Replacing side chains on a minibinder against an outer membrane beta-barrel

A tryptophan, with its broad ring and a ring nitrogen able to donate a hydrogen bond, stood out on one strand of the binding site. It belonged to the target, an outer membrane protein beta-barrel domain-containing protein from Chitinophagaceae, of which the sequence below may be a single domain. The binder was a helical minibinder of 64 residues. All structures were computed, as was every judgment of whether binding rose, fell or held; nothing was measured.

Target sequence: MKMLLVASMLIGMNVNAQSTASGTDATKVVFFEVGGPGLISVNYDMRFGKTNDGFGFRAGFGGWSLKNSKLLLIPLGLNYITGKNGRDYFEVGAGSTIVSNSDKDPGDGPFKNSFGFISLGYRKQPVDGGYFFKAALVPVFGKGFFWPYYAGVGFGYAF

Starting binder sequence: DLSMKDFVLIQLDIFRTVFEELGDKKRVKKVEKIEKEFKKTGDKKYIFELSKVRFEFIIDLIKN

The predicted pose of the binder on its target:
Amino acid sequence: MKMLLVASMLIGMNVNAQSTASGTDATKVVFFEVGGPGLISVNYDMRFGKTNDGFGFRAGFGGWSLKNSKLLLIPLGLNYITGKNGRDYFEVGAGSTIVSNSDKDPGDGPFKNSFGFISLGYRKQPVDGGYFFKAALVPVFGKGFFWPYYAGVGFGYAF
Amino acid sequence: DLSMKDFVLIQLDIFRTVFEELGDKKRVKKVEKIEKEFKKTGDKKYIFELSKVRFEFIIDLIKN
């Protein structure tokens, strides 16, 4: 699957997800994220339970290329979302991003090894499906560093 | 700290690109200025300046 800028490429793309009439299935989300734990990423998120809230996981594939460096990132995490109106939720999450980089030799920083992250934010996740939005503060941390000044947004579709 | 500098530069590159694609010329200019000053000085205050620009953008998205 090619990485696409969902915000700029939503026109003409169909979500290749089954449309079901069942409200008993776990809510699933595919979303594009800018500034999250995968940098620029495409992600899948799913509730573990059959409600639109509660515990779930996210997994994605992302990266960025700056000049001569290429980074491939796989953010994996767990999260909990809670809200009362079936659309707007608060998210708390944590996870780790697996980093693959053409130069894995020594050098300190978040892109040399896997790093951890925390997600604190907001989701618009319609209970009956539809457009998905999230905005989150994403502190990142690892061996010898802690970076609280990171944040991102995501756009996609809940189904 | 050179690796943290790279992380900041990547963030600047990402958000400048996003603002260019959105046609947000004002924020493009802000990010370009922050990038230039951060490359010269490495001063942590420019990290906060980036965070402020990003936070304002996120708030605008939430409000529509």

That tryptophan, the target's W147, lay near the loop residues Y149 and Y150 on a largely nonpolar surface, which the binder met with helices 1 and 3. Each trial changed the running best, initially the starting design, and was compared with it.

Trial 1 examined R54I in helix 3, where the arginine hydrogen-bonded to the backbone of the target's Y149 and lay against A151. Predicted binding was greatly diminished, and the replacement was dropped. The variant could not be placed reliably on the target. Isoleucine has no polar group to offer a backbone, so the lost bond may have been an important tether in this particular design.

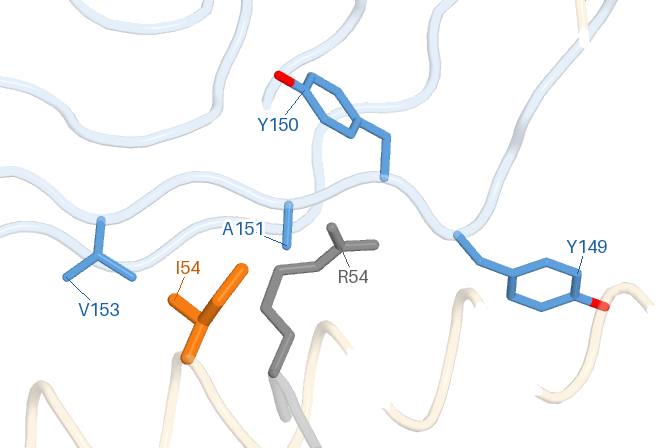
R54I beside the target's Y149, Y150 and A151, with the old side chain gray, the new one orange and target residues blue. Dashes in these pictures mark polar contacts in a single prediction; the discussion ignores those that don't recur across predictions.

Trial 2 combined Q11F/F48Y. Q11 in helix 1 rested on the target's Y150, and F48 in helix 3 on Y149. The model indicated severely impaired binding, so neither was kept. No dependable complex emerged. A phenyl ring may have crowded position 11, or the added hydroxyl may have been unwelcome at 48, but the two effects could not be separated.

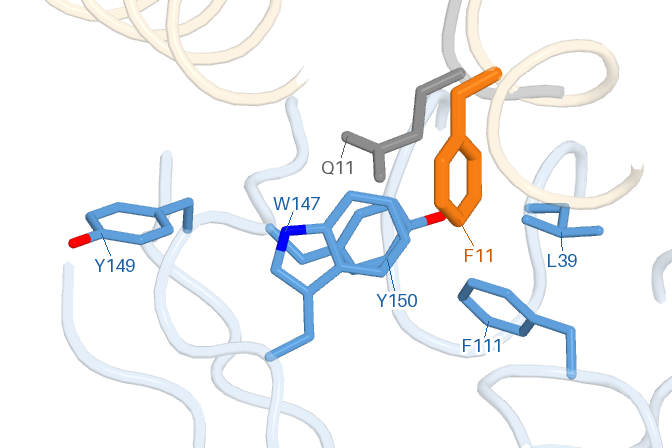
Q11F with the target's W147, Y149 and Y150.

Trial 3 paired F7I/I47F. F7 in helix 1 nestled among the target's P110, F111, V140, W147 and Y150, while I47 in helix 3 touched W147 and Y149. As a result of the pair, much predicted affinity was lost, and the running best stood. The binder's placement became uncertain. Isoleucine probably could not fill the space of a flat ring, though the extra bulk at 47 could also have been responsible.

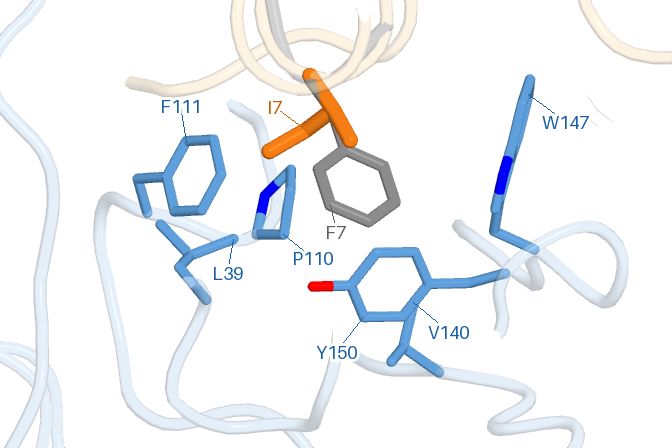
F7I, laid onto the earlier design's pose, among the target's P110, F111, V140, W147 and Y150.

Trial 4 examined F15L in helix 1, where the ring covered the target's V34 and G35. Computed binding was essentially unaffected, and F15 stayed. The leucine made no lasting contact, but the binder's F55 gained contacts with the target's L137 and A151, and the binder's I58 also reached A151. Those gains in helix 3 may have offset the loss.

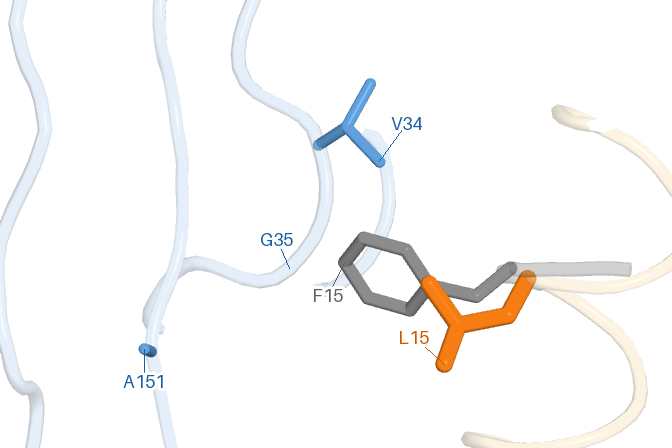
F15L near the target's V34, G35 and A151.

Trial 5 tested R54Y, again replacing the arginine that bonded to the target's Y149 backbone and touched A151. The model returned sharply impaired binding, and the tyrosine was discarded. It yielded no trustworthy binding arrangement. Tyrosine can donate a hydrogen bond, but its rigid ring presumably could not deliver one where the flexible arginine had.

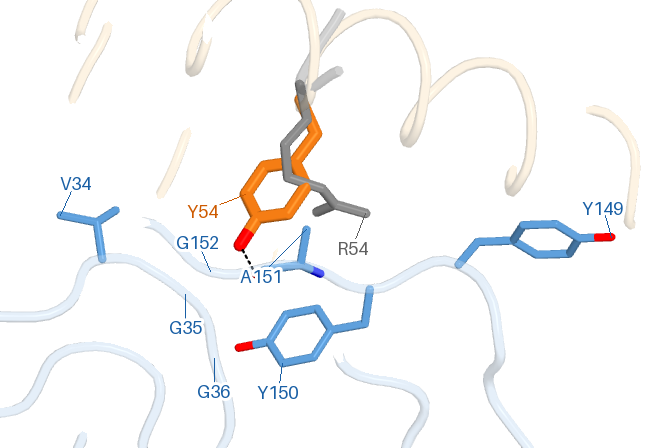
R54Y near the target's G35, Y149, Y150 and A151.

Trial 6 made S51N/I58T in helix 3. S51 only grazed the target's Y149, and I58 sat against V153. With these replacements, predicted affinity was lost, and both were set aside. N51 bonded to the target's Y149 backbone, T58 touched F133 and V153, and the binder's Q11 gained a bond to Y150. However, the binder's R54 lost its bond to Y149, its F15 left G35, and its L61 left V153. The asparagine may have displaced the arginine, or the polar threonine may have suited its nonpolar surroundings poorly. New hydrogen bonds evidently did not guarantee a gain.

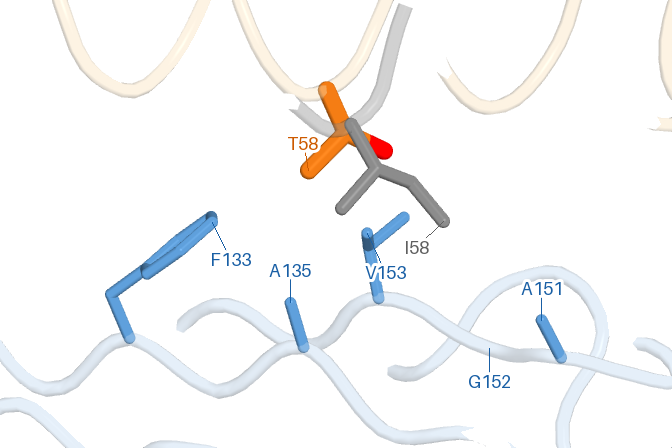
I58T against the target's F133, A135 and V153.

Trial 7 examined L9G in helix 1, at a leucine that merely brushed the target's L66. Modelled binding was strongly diminished, and the leucine was retained. No reliable complex was found. So faint a contact did not explain the result; glycine favors helices poorly and may have loosened helix 1 itself.

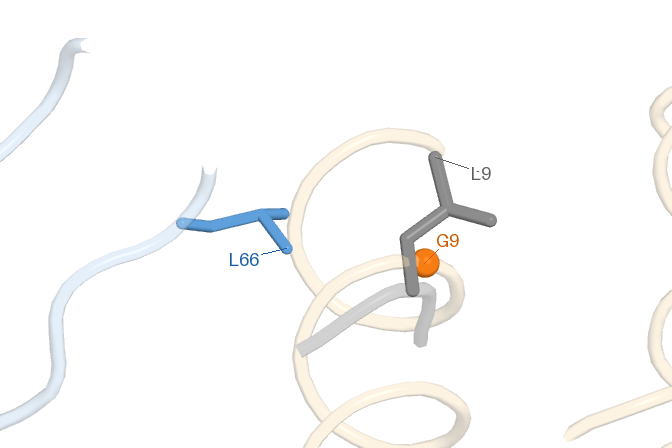
L9G, laid onto the earlier design's pose, beside the target's L66.

Trial 8 made F7Y, adding a hydroxyl to the ring enclosed by the target's P110, F111, V140, W147 and Y150. The prediction was for heavily impaired binding, and the running best was unchanged. The variant had no well-defined position on the target. This single replacement suggested a snug pocket with either no room or no partner for a polar tip.

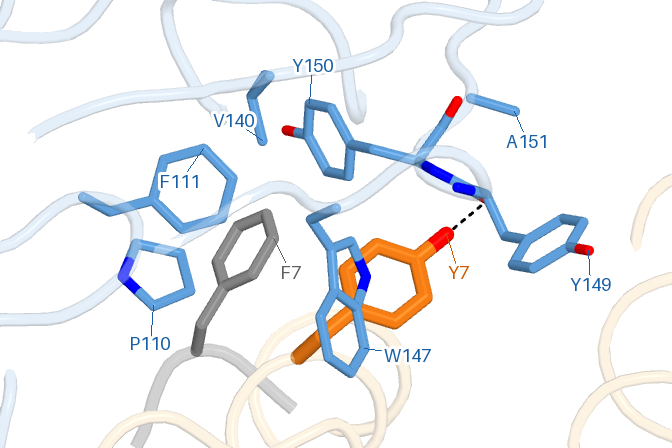
F7Y among the target's P110, F111, V140, W147 and Y150.

Trial 9 joined F7M/F48Y, altering the ring in that same pocket and the ring resting on the target's Y149. As a result, computed affinity fell steeply, and neither was adopted. The binding geometry was again unresolved. Flexible methionine may have been a poor substitute for a flat ring, but F48Y was never tried alone and could have shared the blame.

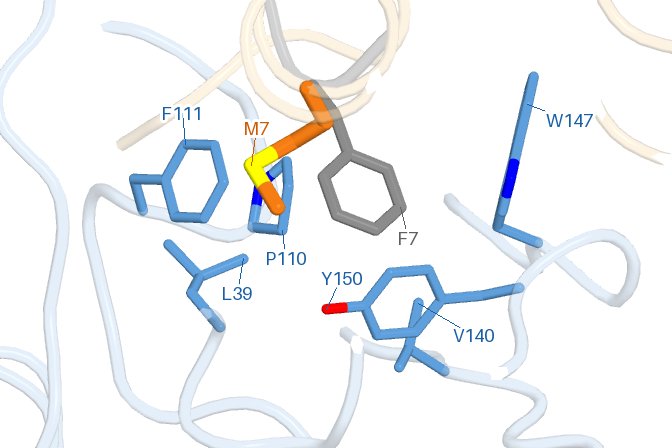
F7M, laid onto the earlier design's pose, among the target's F111, V140, W147 and Y150.

Trial 10 examined D13T in helix 1, where the aspartate both touched and hydrogen-bonded to the target's W64. Predicted binding was greatly diminished, so D13 remained. The complex could not be modelled with confidence. A carboxylate is a good acceptor for the tryptophan's ring NH, and threonine probably lacked the reach to replace it, while also being branched in a way that helices disfavor.

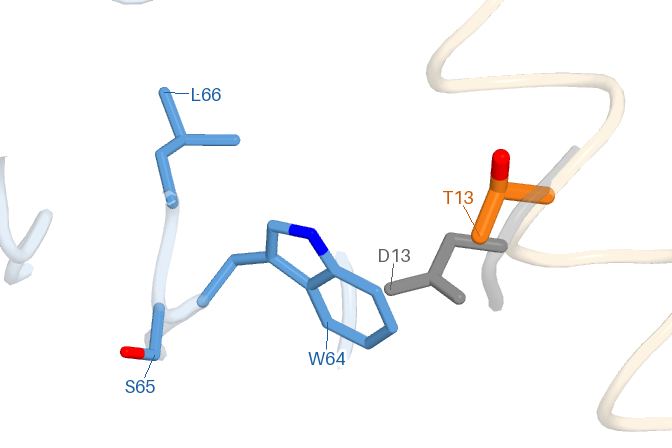
D13T beside the target's W64, S65 and L66.

Trial 11 combined F7L/F15W in helix 1. F7 occupied the pocket by the target's W147 and Y150, and F15 covered V34 and G35. The model reported impaired binding, and the pair was rejected. There was no dependable placement from which to read contacts. Leucine may have underfilled the pocket, tryptophan may have been too large at 15, or both.

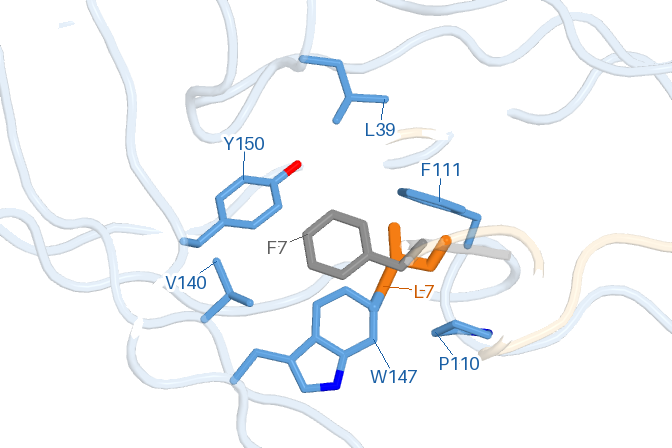
F7L among the target's F111, V140, W147 and Y150.

Trial 12 made Q11N, shortening the amide side chain that rested on the target's Y150. As a result of Q11N, predicted affinity was gained, and this variant became the running best. N11 hydrogen-bonded to Y150 and touched both that residue and W147, and the binder shifted on the target. Its M4 reached the target's F146, and its F7 reached L39 and F115. Meanwhile its F7 and I10 left the target's F111, and its V18 left V34. The shorter side chain probably let helix 1 settle where the amide could make its bond.

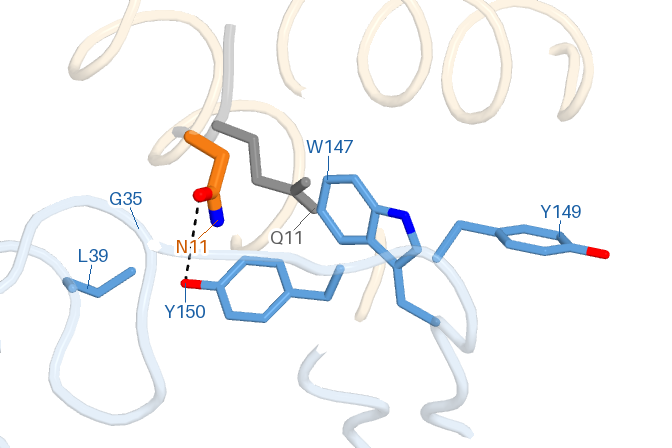
Q11N with the target's W147, Y149 and Y150.

Trial 13 examined S3N/F55I. S3, in a binder loop, had no persistent contact, while F55 in helix 3 now lay on the target's L137, Y149 and A151. Computed binding was enhanced, and both replacements joined Q11N in the running best. N3 still had no regular partner, and I55 only skimmed the residues the ring had covered. The contacts did not explain the gain, and neither replacement could be credited alone.

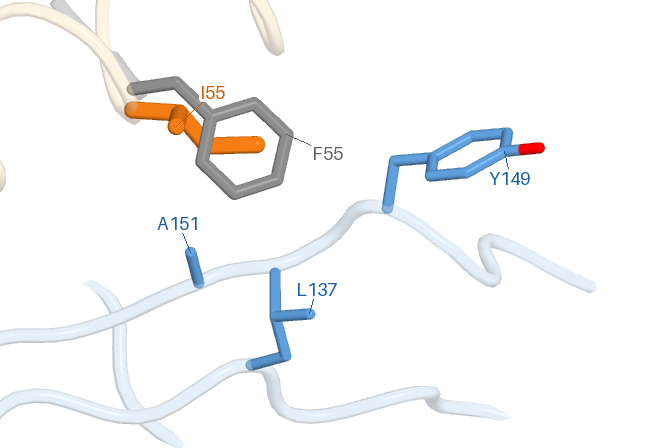
F55I near the target's L137, Y149 and A151.

Trial 14 tested L50F in helix 3, at a leucine now leaning on the target's W147. The model indicated impaired binding, and L50 was kept. The new ring still touched W147, but the binder's S51 lost the contact and backbone hydrogen bond it had by then formed with the target's Y149, and the binder's R54 lost its packing on A151. The larger side chain may have propped helix 3 away from the surface.

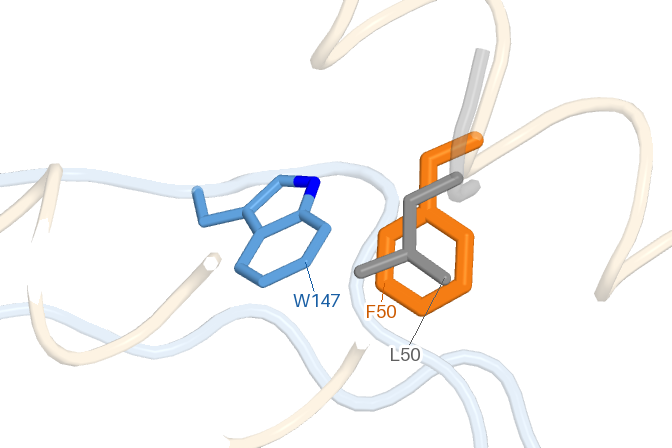
L50F against the target's W147.

Trial 15 made R54I in this changed setting, where the arginine bonded to the backbones of the target's G35 and A151 and touched Y150 and A151. As a result, predicted affinity was gained, and R54I was carried forward. I54 just grazed A151, while the binder's F7 picked up the target's V140. The replacement that had been so costly in trial 1 thus helped here. With the binder's S51 now holding the Y149 backbone and N11 bonded to Y150, the arginine may have become dispensable, and removing it may have spared the cost of burying a charge.

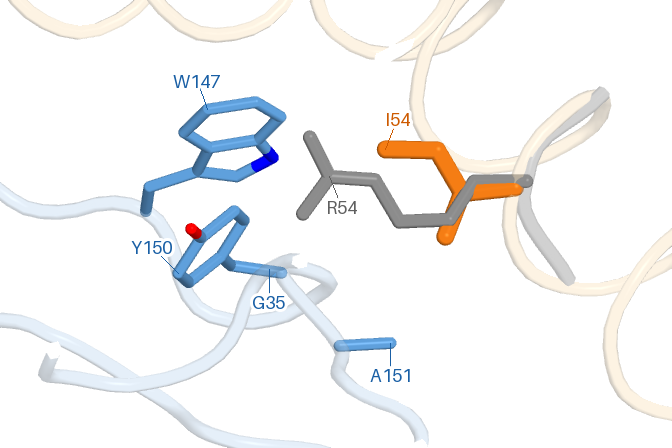
R54I near the target's G35, W147, Y150 and A151.

Trial 16 examined F7Q, at a ring now surrounded by the target's L39, F115, V140, W147 and Y150. Modelled binding was severely diminished, and the running best stood. The variant found no convincing placement. A polar amide probably could neither fill this nonpolar pocket nor make up for the water it would shed on entering.

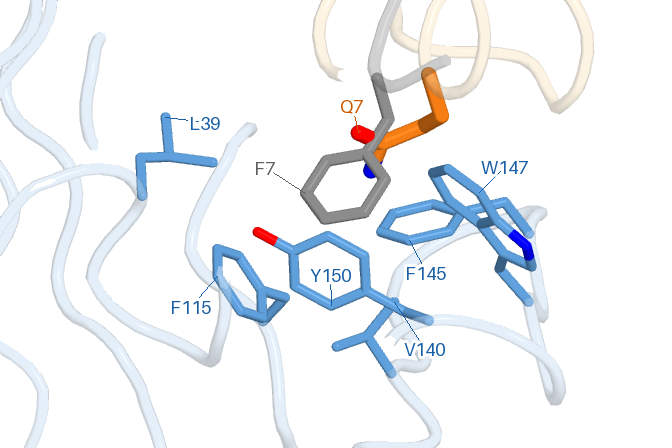
F7Q among the target's L39, F115, V140, W147 and Y150.

The best design overall came from trial 15 and carried S3N/Q11N/R54I/F55I. It was predicted to bind far better than the starting design, with a confidently modelled interface.

Final binder sequence: DLNMKDFVLINLDIFRTVFEELGDKKRVKKVEKIEKEFKKTGDKKYIFELSKVIIEFIIDLIKN

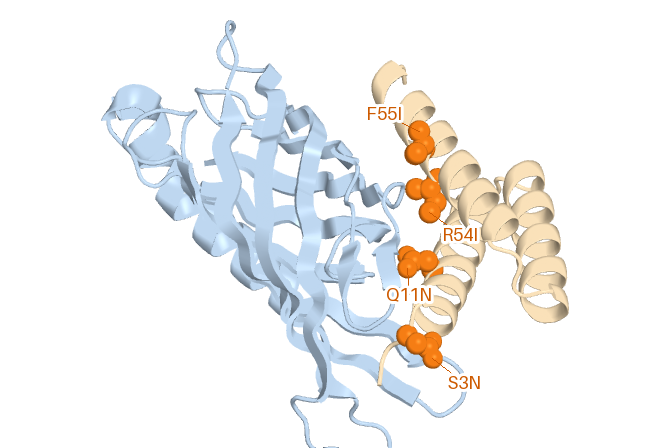
The whole final complex, with the target pale blue, the binder pale orange and the side chains that differ from the start as orange spheres.

The predictions favored a binder that surrounded the target's W147 with nonpolar side chains, supplied by M4, F7, V8, I47 and L50. Phenylalanine was preferred at position 7, since every variant lacking it fared worse, including the single changes to tyrosine and glutamine. The binder's I10 and I14 covered the target's L39 and W64, while its I58, L61 and I62 covered the patch around F133, A135 and V153, although most of these were never varied. Position 15 tolerated leucine.

Among polar groups, the predictions favored asparagine at binder position 11 for the target's Y150, aspartate at 13 for W64, and serine at 51 for W147 and the Y149 backbone. Position 54 depended on context, preferring arginine in the starting design and isoleucine once the binder had shifted. They disfavored polar groups at 7, glycine at 9, threonine at 13 and an aromatic ring at 50, and they showed that a replacement rejected in one design could be worth retesting after the interface had moved.